A proline flanked by an alanine and an arginine was the landmark of this site, in a loop of a Cupin 2 conserved barrel domain-containing protein from Alphaproteobacteria. All structures and binding effects described here came from computation, not from experiment.

Target sequence: MKYLRLYADENGESHFEELEAEFDMALYAPPAPAFGVSAPVGTTRYVMVHFPAGWDSELHPAPRRQLFVMLSGRFQGETSGGAVMDLGPGDVILMEDTTGRGHAARTLGGTEVHALMVHLE

Starting minibinder, 92 residues: GTRRFQARANQAWGDVAEEASFRAMRTLGPEGAERVYAEIQEQTRRFYRLLRSVPAEGYDELLARILAVRDDPSLSPEEKLRRILAILEAAQ

Modelled complex:
């Protein structure tokens, strides 16, 4: 499963990179049949988030490591160097730009956005 | 290091700013909260600017002071924000 990472380099500039989730078969919930499970990651809390249509931010770092999961609408992420990524339902970003200039983001096409934010340890 | 210090200070600030914003909504309602939101946004811009310019010395002690403010149950979240800014200003 492909997803994105947003990170800060040593100079404080943010970048996107592609990640791939690897799955191992497990009996995660017996007596249900086995299904693929990725390596576990520690979390602290999750929140549902809502961005109104026309929402637009200046550059800011992520306040903590977090997983951002698009549920509905259209969103654009932008690195400090101006690279952009358009996001739709089902897209996932691991946000790790917890230092430096951070990123900007905005809702697209007059849509509002609903997403799941999972805070990581 | 610099990256560890900034990441942990950012998290501390974010935790307090979030608390201050929820408290503003609970106590003042939507219209009153908007004024407080604008103040927190400006304080946060100043926080990021100060954080990037902190000299690379004494990070452990500086972070301990920031975390002690975040965790002080006698302080309101609004006072915590002001004190964290003052700590960073003094560290310039």
């Amino acid at each position: 499963m492909k997803y994105l990472r947003l990170y800060a380099d040593e100079n404080g500039e943010s970048h996107f990179e592609e990640l791939e989730a690897e799955f191992d078969m497990a009996l995660y919930a017996p007596p249900a049949p086995a299904f693929g499970v990725s390596a576990p990651v520690g979390t602290t809390r999750y929140v549902m988030v809502h961005f109104p249509a026309g929402w637009d931010s200046e550059l800011h770092p992520a306040p903590r490591r977090q997983l951002f999961v698009m549920l509905s609408g259209r969103f654009q992420g932008e690195t400090s160097g101006g690279a952009v990524m358009d996001l739709g339902p089902g897209d996932v970003i691991l946000m790790e730009d917890t230092t430096g200039r951070g990123h900007a983001a905005r809702t697209l096409g007059g849509t509002e956005v609903h997403a799941l934010m999972v805070h990581l340890e | 290091g610099t990256r560890r210090f900034q990441a942990r200070a950012n998290q501390a600030w974010g935790d307090v700013a979030e608390e201050a914003s929820f408290r503003a909504m609970r106590t003042l309602g939507p219209e009153g909260a908007e004024r407080v939101y604008a103040e927190i946004q400006e304080q946060t811009r100043r926080f990021y600017r100060l954080l990037r310019s902190v000299p690379a010395e004494g990070y452990d002690e500086l972070l301990a002071r920031i975390l002690a403010v975040r965790d002080d149950p006698s302080l309101s979240p609004e006072e915590k924000l002001r004190r964290i800014l003052a700590i960073l200003e003094a560290a310039q």

That proline, the target's P63, lay in the loop running from E58 to R64. From the binder's first helix, Q11 made a backbone hydrogen bond with P63, while D15 and E18 formed salt bridges with the target's R64 and R45. From the second helix, the binder's own R45 paired with the target's E58, and Y48 rested on P61. This design was the first baseline, and all mutations refer to the binder.

The first variant was G14Y/Q41R. G14 had only grazed the target's R64, and Q41, in the second helix, had no lasting contact. The pair was predicted to be beneficial and became the baseline. Y14 lay against the target's P63, R41 brushed E58, and the binder's N10 gained hydrogen bonds to the backbone of A62 and P63. Aromatic rings stack well on proline, which made the tyrosine a plausible cause, although the two mutations were not separated.

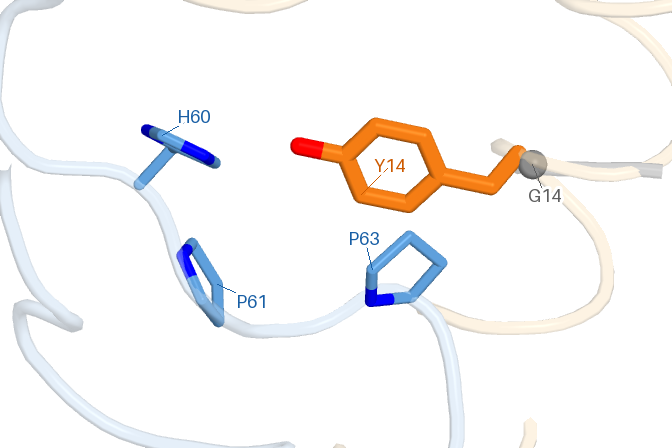
G14Y is shown near the target's H60, P61 and P63, with the old residue gray, the new one orange and target residues blue. Each close-up shows one of several predicted models, with close polar atoms joined by dashes; the text follows the consensus of the predictions, so the two can differ.

Y14P replaced the tyrosine lying on the target's P63. The prediction was deleterious. P14 still touched P63, and the binder's D15 gained a salt bridge with the target's R45. Proline offers less surface than tyrosine and lacks the backbone NH that a helix needs, and either could have outweighed the added ion pair.

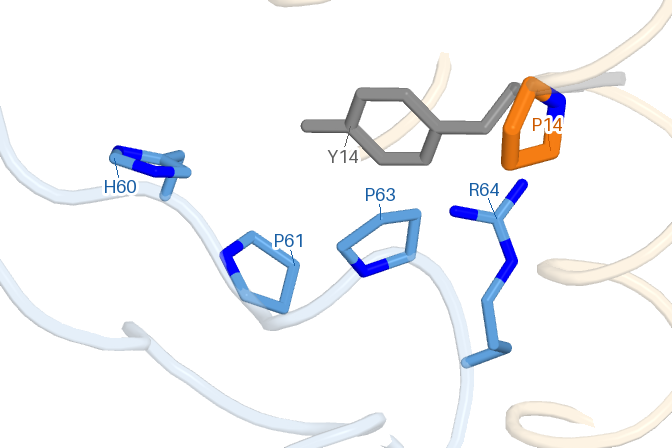
Y14P is shown with the target's H60, P61, P63 and R64.

N10M/R52D altered both helices. N10 had hydrogen-bonded to the backbone of the target's A62 and P63, while R52 had bonded to the backbone of G100 and leaned on R101 despite their like charges. This variant was predicted to be strongly deleterious, and no reliable bound arrangement emerged. Methionine cannot reproduce an amide's hydrogen bonds and aspartate has far less reach than arginine, so either could have been responsible.

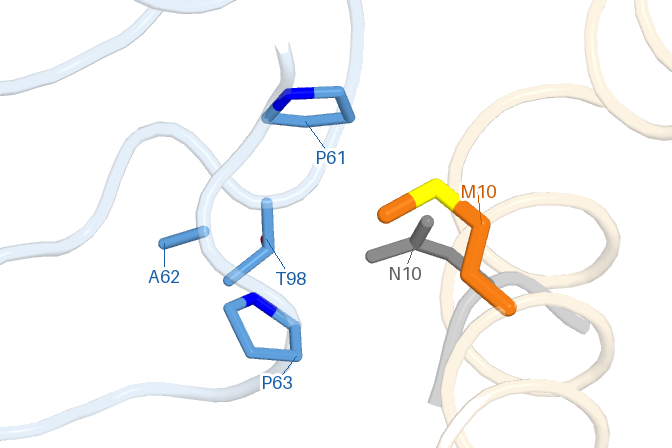
N10M is shown with the target's P61, A62, P63 and T98.

In N10D/Y48I, the same asparagine was changed along with the tyrosine resting on the target's P61. A strongly deleterious effect was predicted, with the binder's position left uncertain. Aspartate keeps the shape of asparagine but cannot donate hydrogen bonds to backbone carbonyls, and isoleucine has no flat face to offer a proline. Their individual costs were unknown.

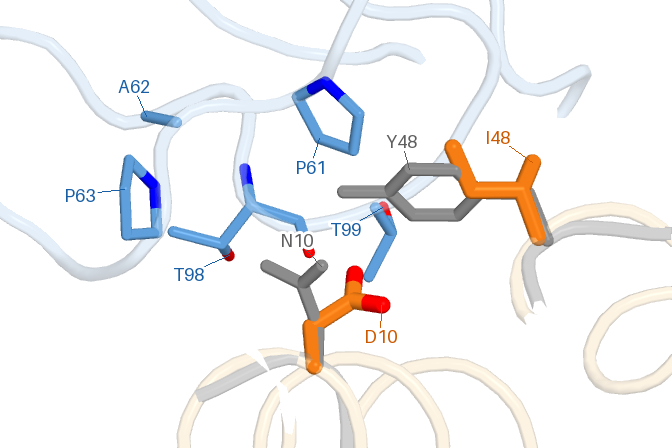
N10D/Y48I, laid onto the earlier design's pose, is shown with the target's P61, A62, P63, T98 and T99.

Y14L/R52E exchanged the ring on the target's P63 and the arginine beside G100 and R101. Together they were predicted to be highly deleterious, and the complex could not be modelled with confidence. Glutamate might have been expected to suit the target's R101, but any such attraction was evidently not enough in this combination.

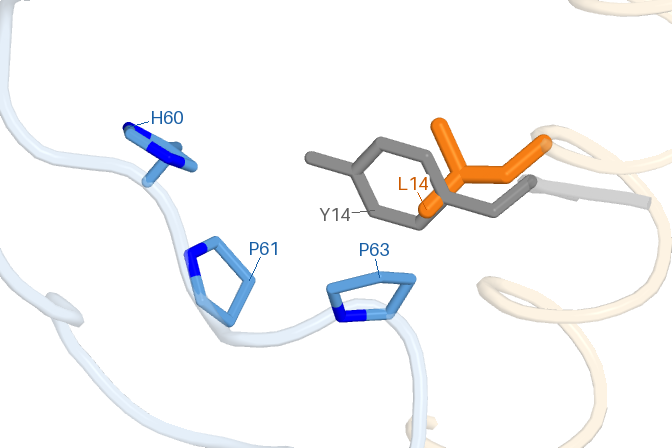
Y14L is shown with the target's H60, P61 and P63.

Q11N shortened a first-helix glutamine that had lain against the target's R64. It was predicted to be neutral and was not kept. N11 hydrogen-bonded to the backbone of P63 and the binder's Q6 settled on T99, while its R3 lost contact with the target's E10. These gains and losses apparently balanced.

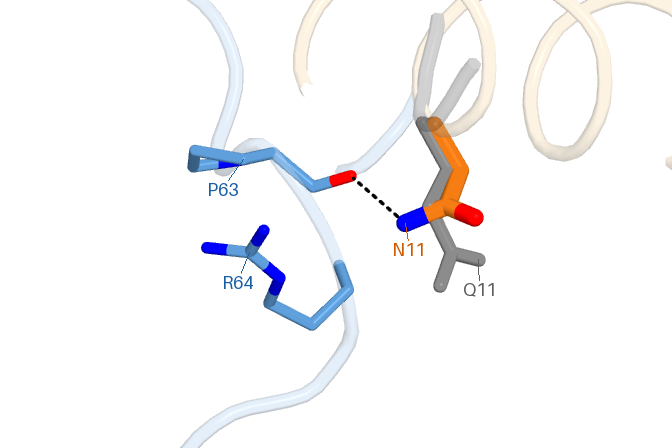
Q11N is shown with the target's P63 and R64.

D15E lengthened the acid paired with the target's R64. This mutation was neutral in the prediction, so the baseline stood. E15 held no persistent contact, though the binder's Q6 again moved against T99. The aspartate's salt bridge therefore seemed to contribute little in this setting.

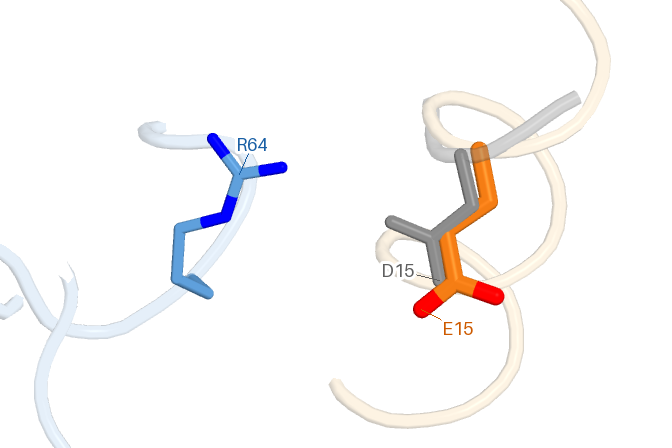
D15E is shown with the target's R64.

R3K/R52M changed two arginines. R3 had hydrogen-bonded to the backbone of the target's A8 and rested on E10, and R52 had engaged G100 and R101. The predicted effect was neutral, and neither mutation was retained. K3 only skimmed the target's A8, D9, E10 and T99, and M52 skimmed G100. Neither arginine's hydrogen bond appeared essential, although relief of repulsion from R101 could have masked a loss.

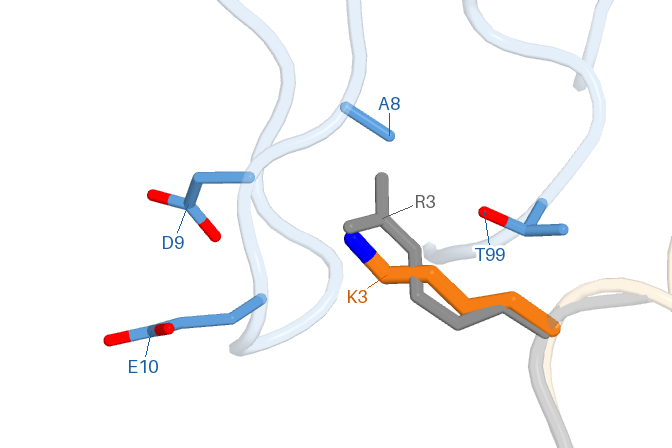
R3K is shown with the target's A8, D9, E10 and T99.

Y14L was then tested alone, replacing the tyrosine on the target's P63. It was predicted to be strongly deleterious, with no dependable placement of the binder. This mutation was thus sufficient to account for the Y14L/R52E result, leaving the effect of R52E unknown. Hydrophobicity alone did not seem to satisfy P63, perhaps because a branched side chain fitted it less well than a flat ring.

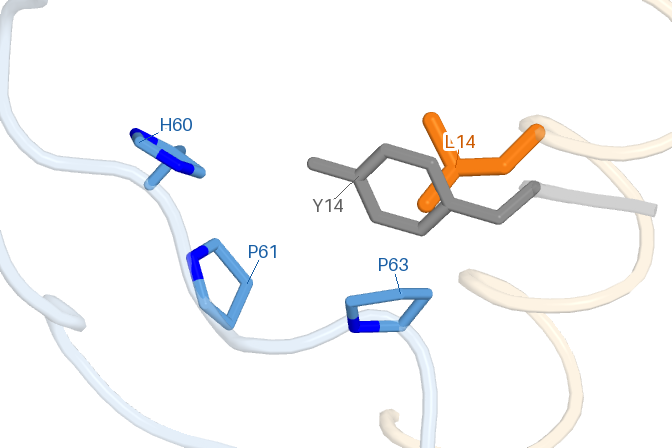
Y14L is shown as a single mutation with the target's H60, P61 and P63.

Q6R/Y14D combined a change at a glutamine that lightly touched the target's T98 and T99 with another replacement of the ring on P63. The prediction was severely deleterious, and the binding mode was unresolved. A small charged group would be a poor partner for a nonpolar proline ring, which made Y14D the likelier cause, but Q6R could not be excluded.

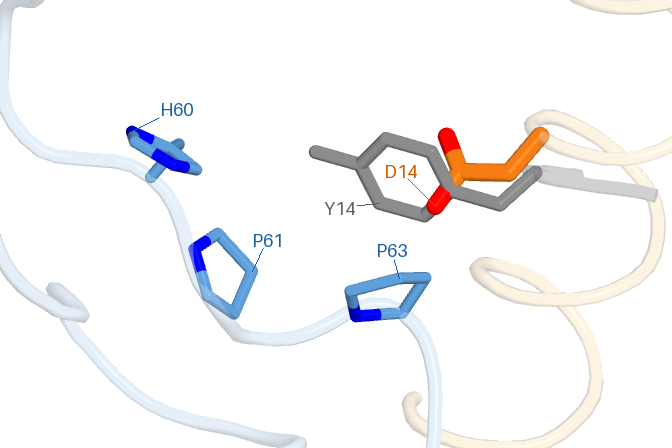
Y14D is shown with the target's H60, P61 and P63.

D15E/E18W changed two acids in the first helix, D15 having paired with the target's R64 and E18 with the target's R45. The combination was predicted to be beneficial and became the baseline. W18 spread over the target's strand residues R45, V47 and H119, while E15 bridged to both R45 and R64. The binder's R3 lost its contact with E10.

Since D15E alone had been neutral, the gain probably depended on the tryptophan. Its broad ring could cover the valine and lie against the flat groups of arginine and histidine, while E15 took over the charge pairing that E18 had supplied.

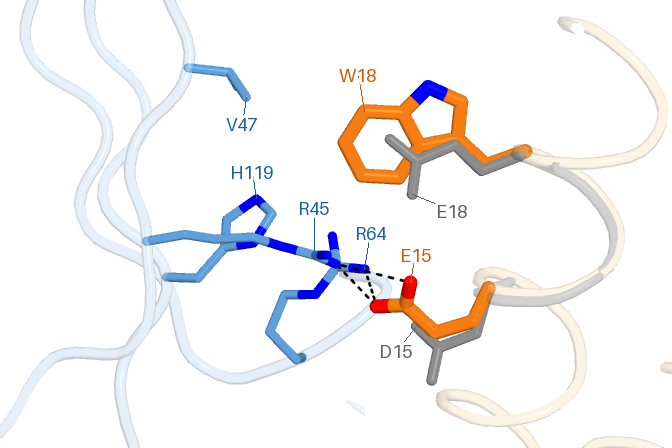
D15E/E18W is shown with the target's R45, V47, R64 and H119.

E15R/R52M reversed the charge held between the target's R45 and R64, and replaced the arginine leaning on R101. This was predicted to be strongly deleterious, and no trustworthy complex was obtained. R52M had been tolerated in an earlier pair, so the likelier problem was a positive charge placed between two target arginines.

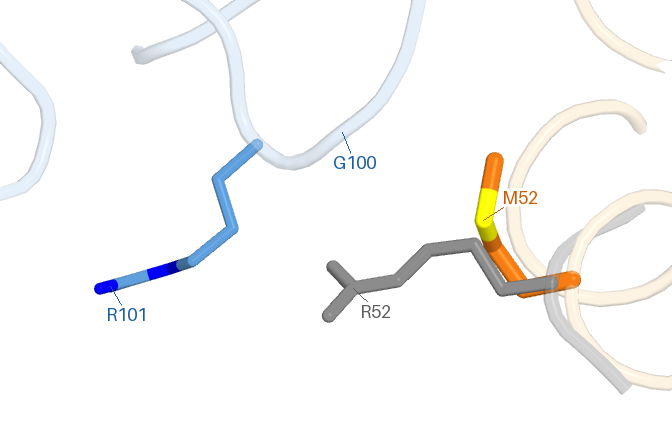
R52M is shown with the target's G100 and R101.

A7V/R52Q enlarged a first-helix alanine at the edge of the target's T98 and T99, and again replaced the arginine against R101. The pair was predicted to be deleterious. V7 made fuller contact with both threonines, while Q52 only grazed G100. Valine's weaker preference for helices or the lost R101 contact may have mattered, but the contacts did not settle the cause.

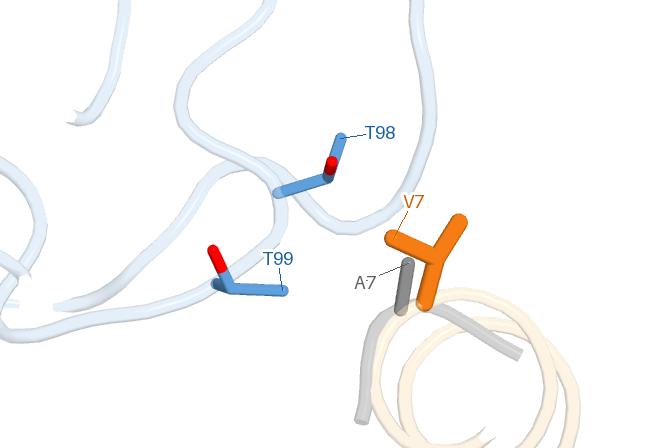
A7V is shown with the target's T98 and T99.

Q11N was revisited on the baseline carrying E15 and W18, where Q11 still lay against the target's R64. This time the mutation was predicted to be beneficial, and it was carried forward. N11 hydrogen-bonded to the backbone of P63 as the binder's N10 gave up its own bond there. The same N11 bond had formed in the neutral variant, so it could not explain the difference alone. The changes farther along the helix may have made the shorter amide a better fit.

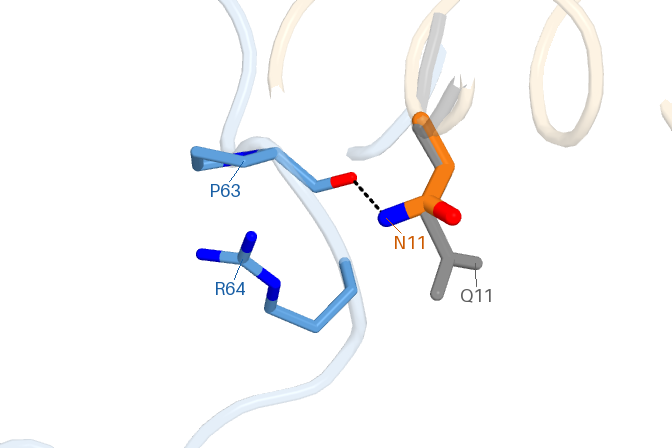
Q11N is shown on the later baseline with the target's P63 and R64.

N11D turned the amide bonded to the target's P63 backbone into an acid. Its predicted effect was deleterious. D11 formed a salt bridge with R64 in place of that hydrogen bond. The binder's E15 had already been pairing with R64, so another acid probably added too little to repay the loss of a donor.

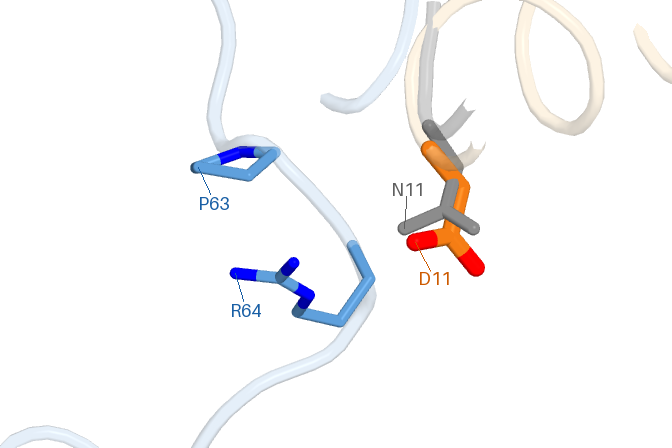
N11D is shown with the target's P63 and R64.

R3S/R45K replaced the binder's R3, hydrogen-bonded to the backbone of the target's A8, and its R45, paired with the target's E58. The variant was predicted to be deleterious. S3 just reached T99, while K45 preserved the salt bridge. Lysine at position 3 had lost the A8 bond without a net penalty, so serine's lack of length and charge, or a weaker ion pair from K45, seemed more plausible causes.

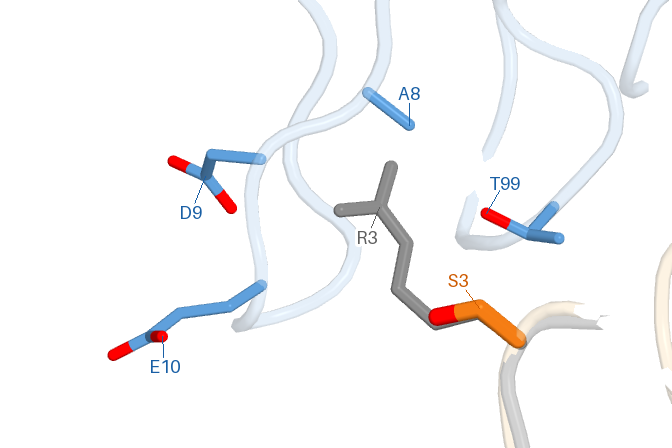
R3S is shown with the target's A8, D9, E10 and T99.

Y14W/R45G enlarged the ring on the target's P63 and removed the binder side chain paired with E58. A deleterious effect was predicted. W14 still lay on P63, whereas G45 made no stable contact. Losing the salt bridge and placing a flexible glycine in the second helix could have explained the result, so tryptophan's own merit remained open.

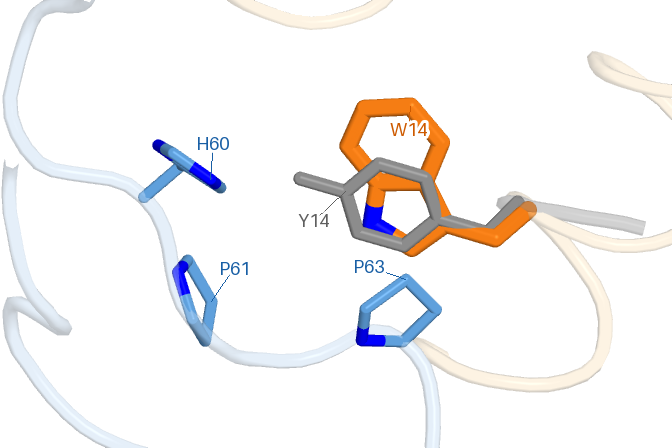
Y14W is shown with the target's H60, P61 and P63.

Y48F removed the hydroxyl from the ring resting on the target's P61. It was predicted to be beneficial and was adopted. F48 lay against both H60 and P61, and the binder's Y14 gained a hydrogen bond to the P61 backbone. Without the hydroxyl, the ring may have sat closer to the loop and left room for Y14 to reach it.

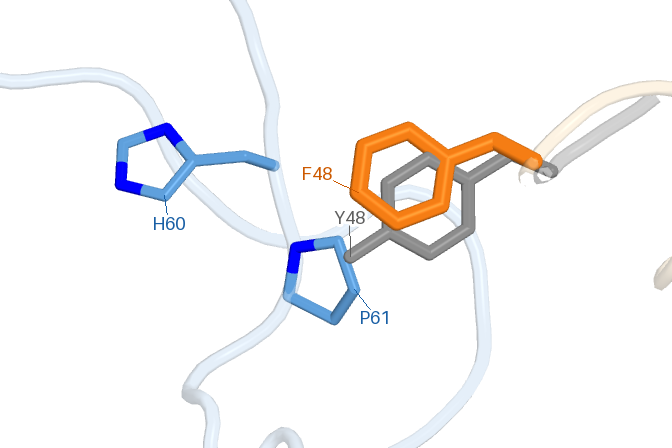
Y48F is shown with the target's H60 and P61.

That variant was the best overall, carrying Q11N/Y14/D15E/E18W/Q41R/Y48F, with Y14 in place of the original glycine. It was predicted to bind far better than the starting design, and its interface was modelled with confidence.

Final sequence: GTRRFQARANNAWYEVAWEASFRAMRTLGPEGAERVYAEIREQTRRFFRLLRSVPAEGYDELLARILAVRDDPSLSPEEKLRRILAILEAAQ

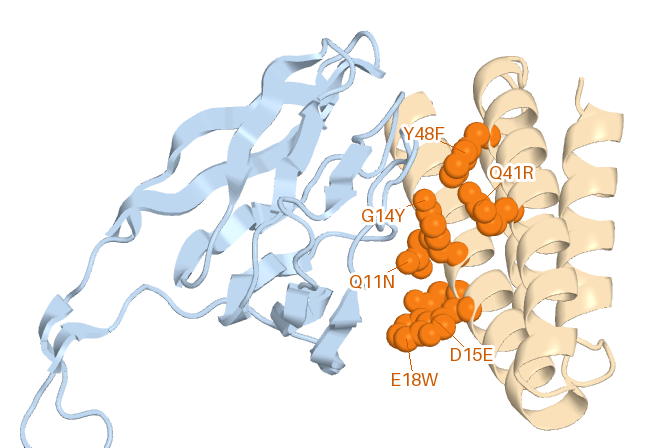
The final complex is shown with the target pale blue, the binder pale orange and the side chains that differ from the start as orange spheres.

The predictions favored a binder that covered the target's loop prolines with aromatic rings: tyrosine at binder position 14 on P63, and phenylalanine at 48 on H60 and P61. They also favored tryptophan at 18 over the target's R45, V47 and H119, together with glutamate at 15 between its R45 and R64. The preferred design used asparagines at 10 and 11 to bond with the backbone of A62, T98 and P63. It kept the binder's R45 against E58 and R3 against A8, although neither was tested alone.

The clearest changes to avoid were leucine or proline at 14 and aspartate at 11. Evidence from paired mutations also argued against an acid at 14, a positive charge at 15, replacing N10, isoleucine at 48 and glycine at 45. Overall, the predictions favored flat rings and short amides fitted to this loop, while an extra salt bridge was no assurance of a gain.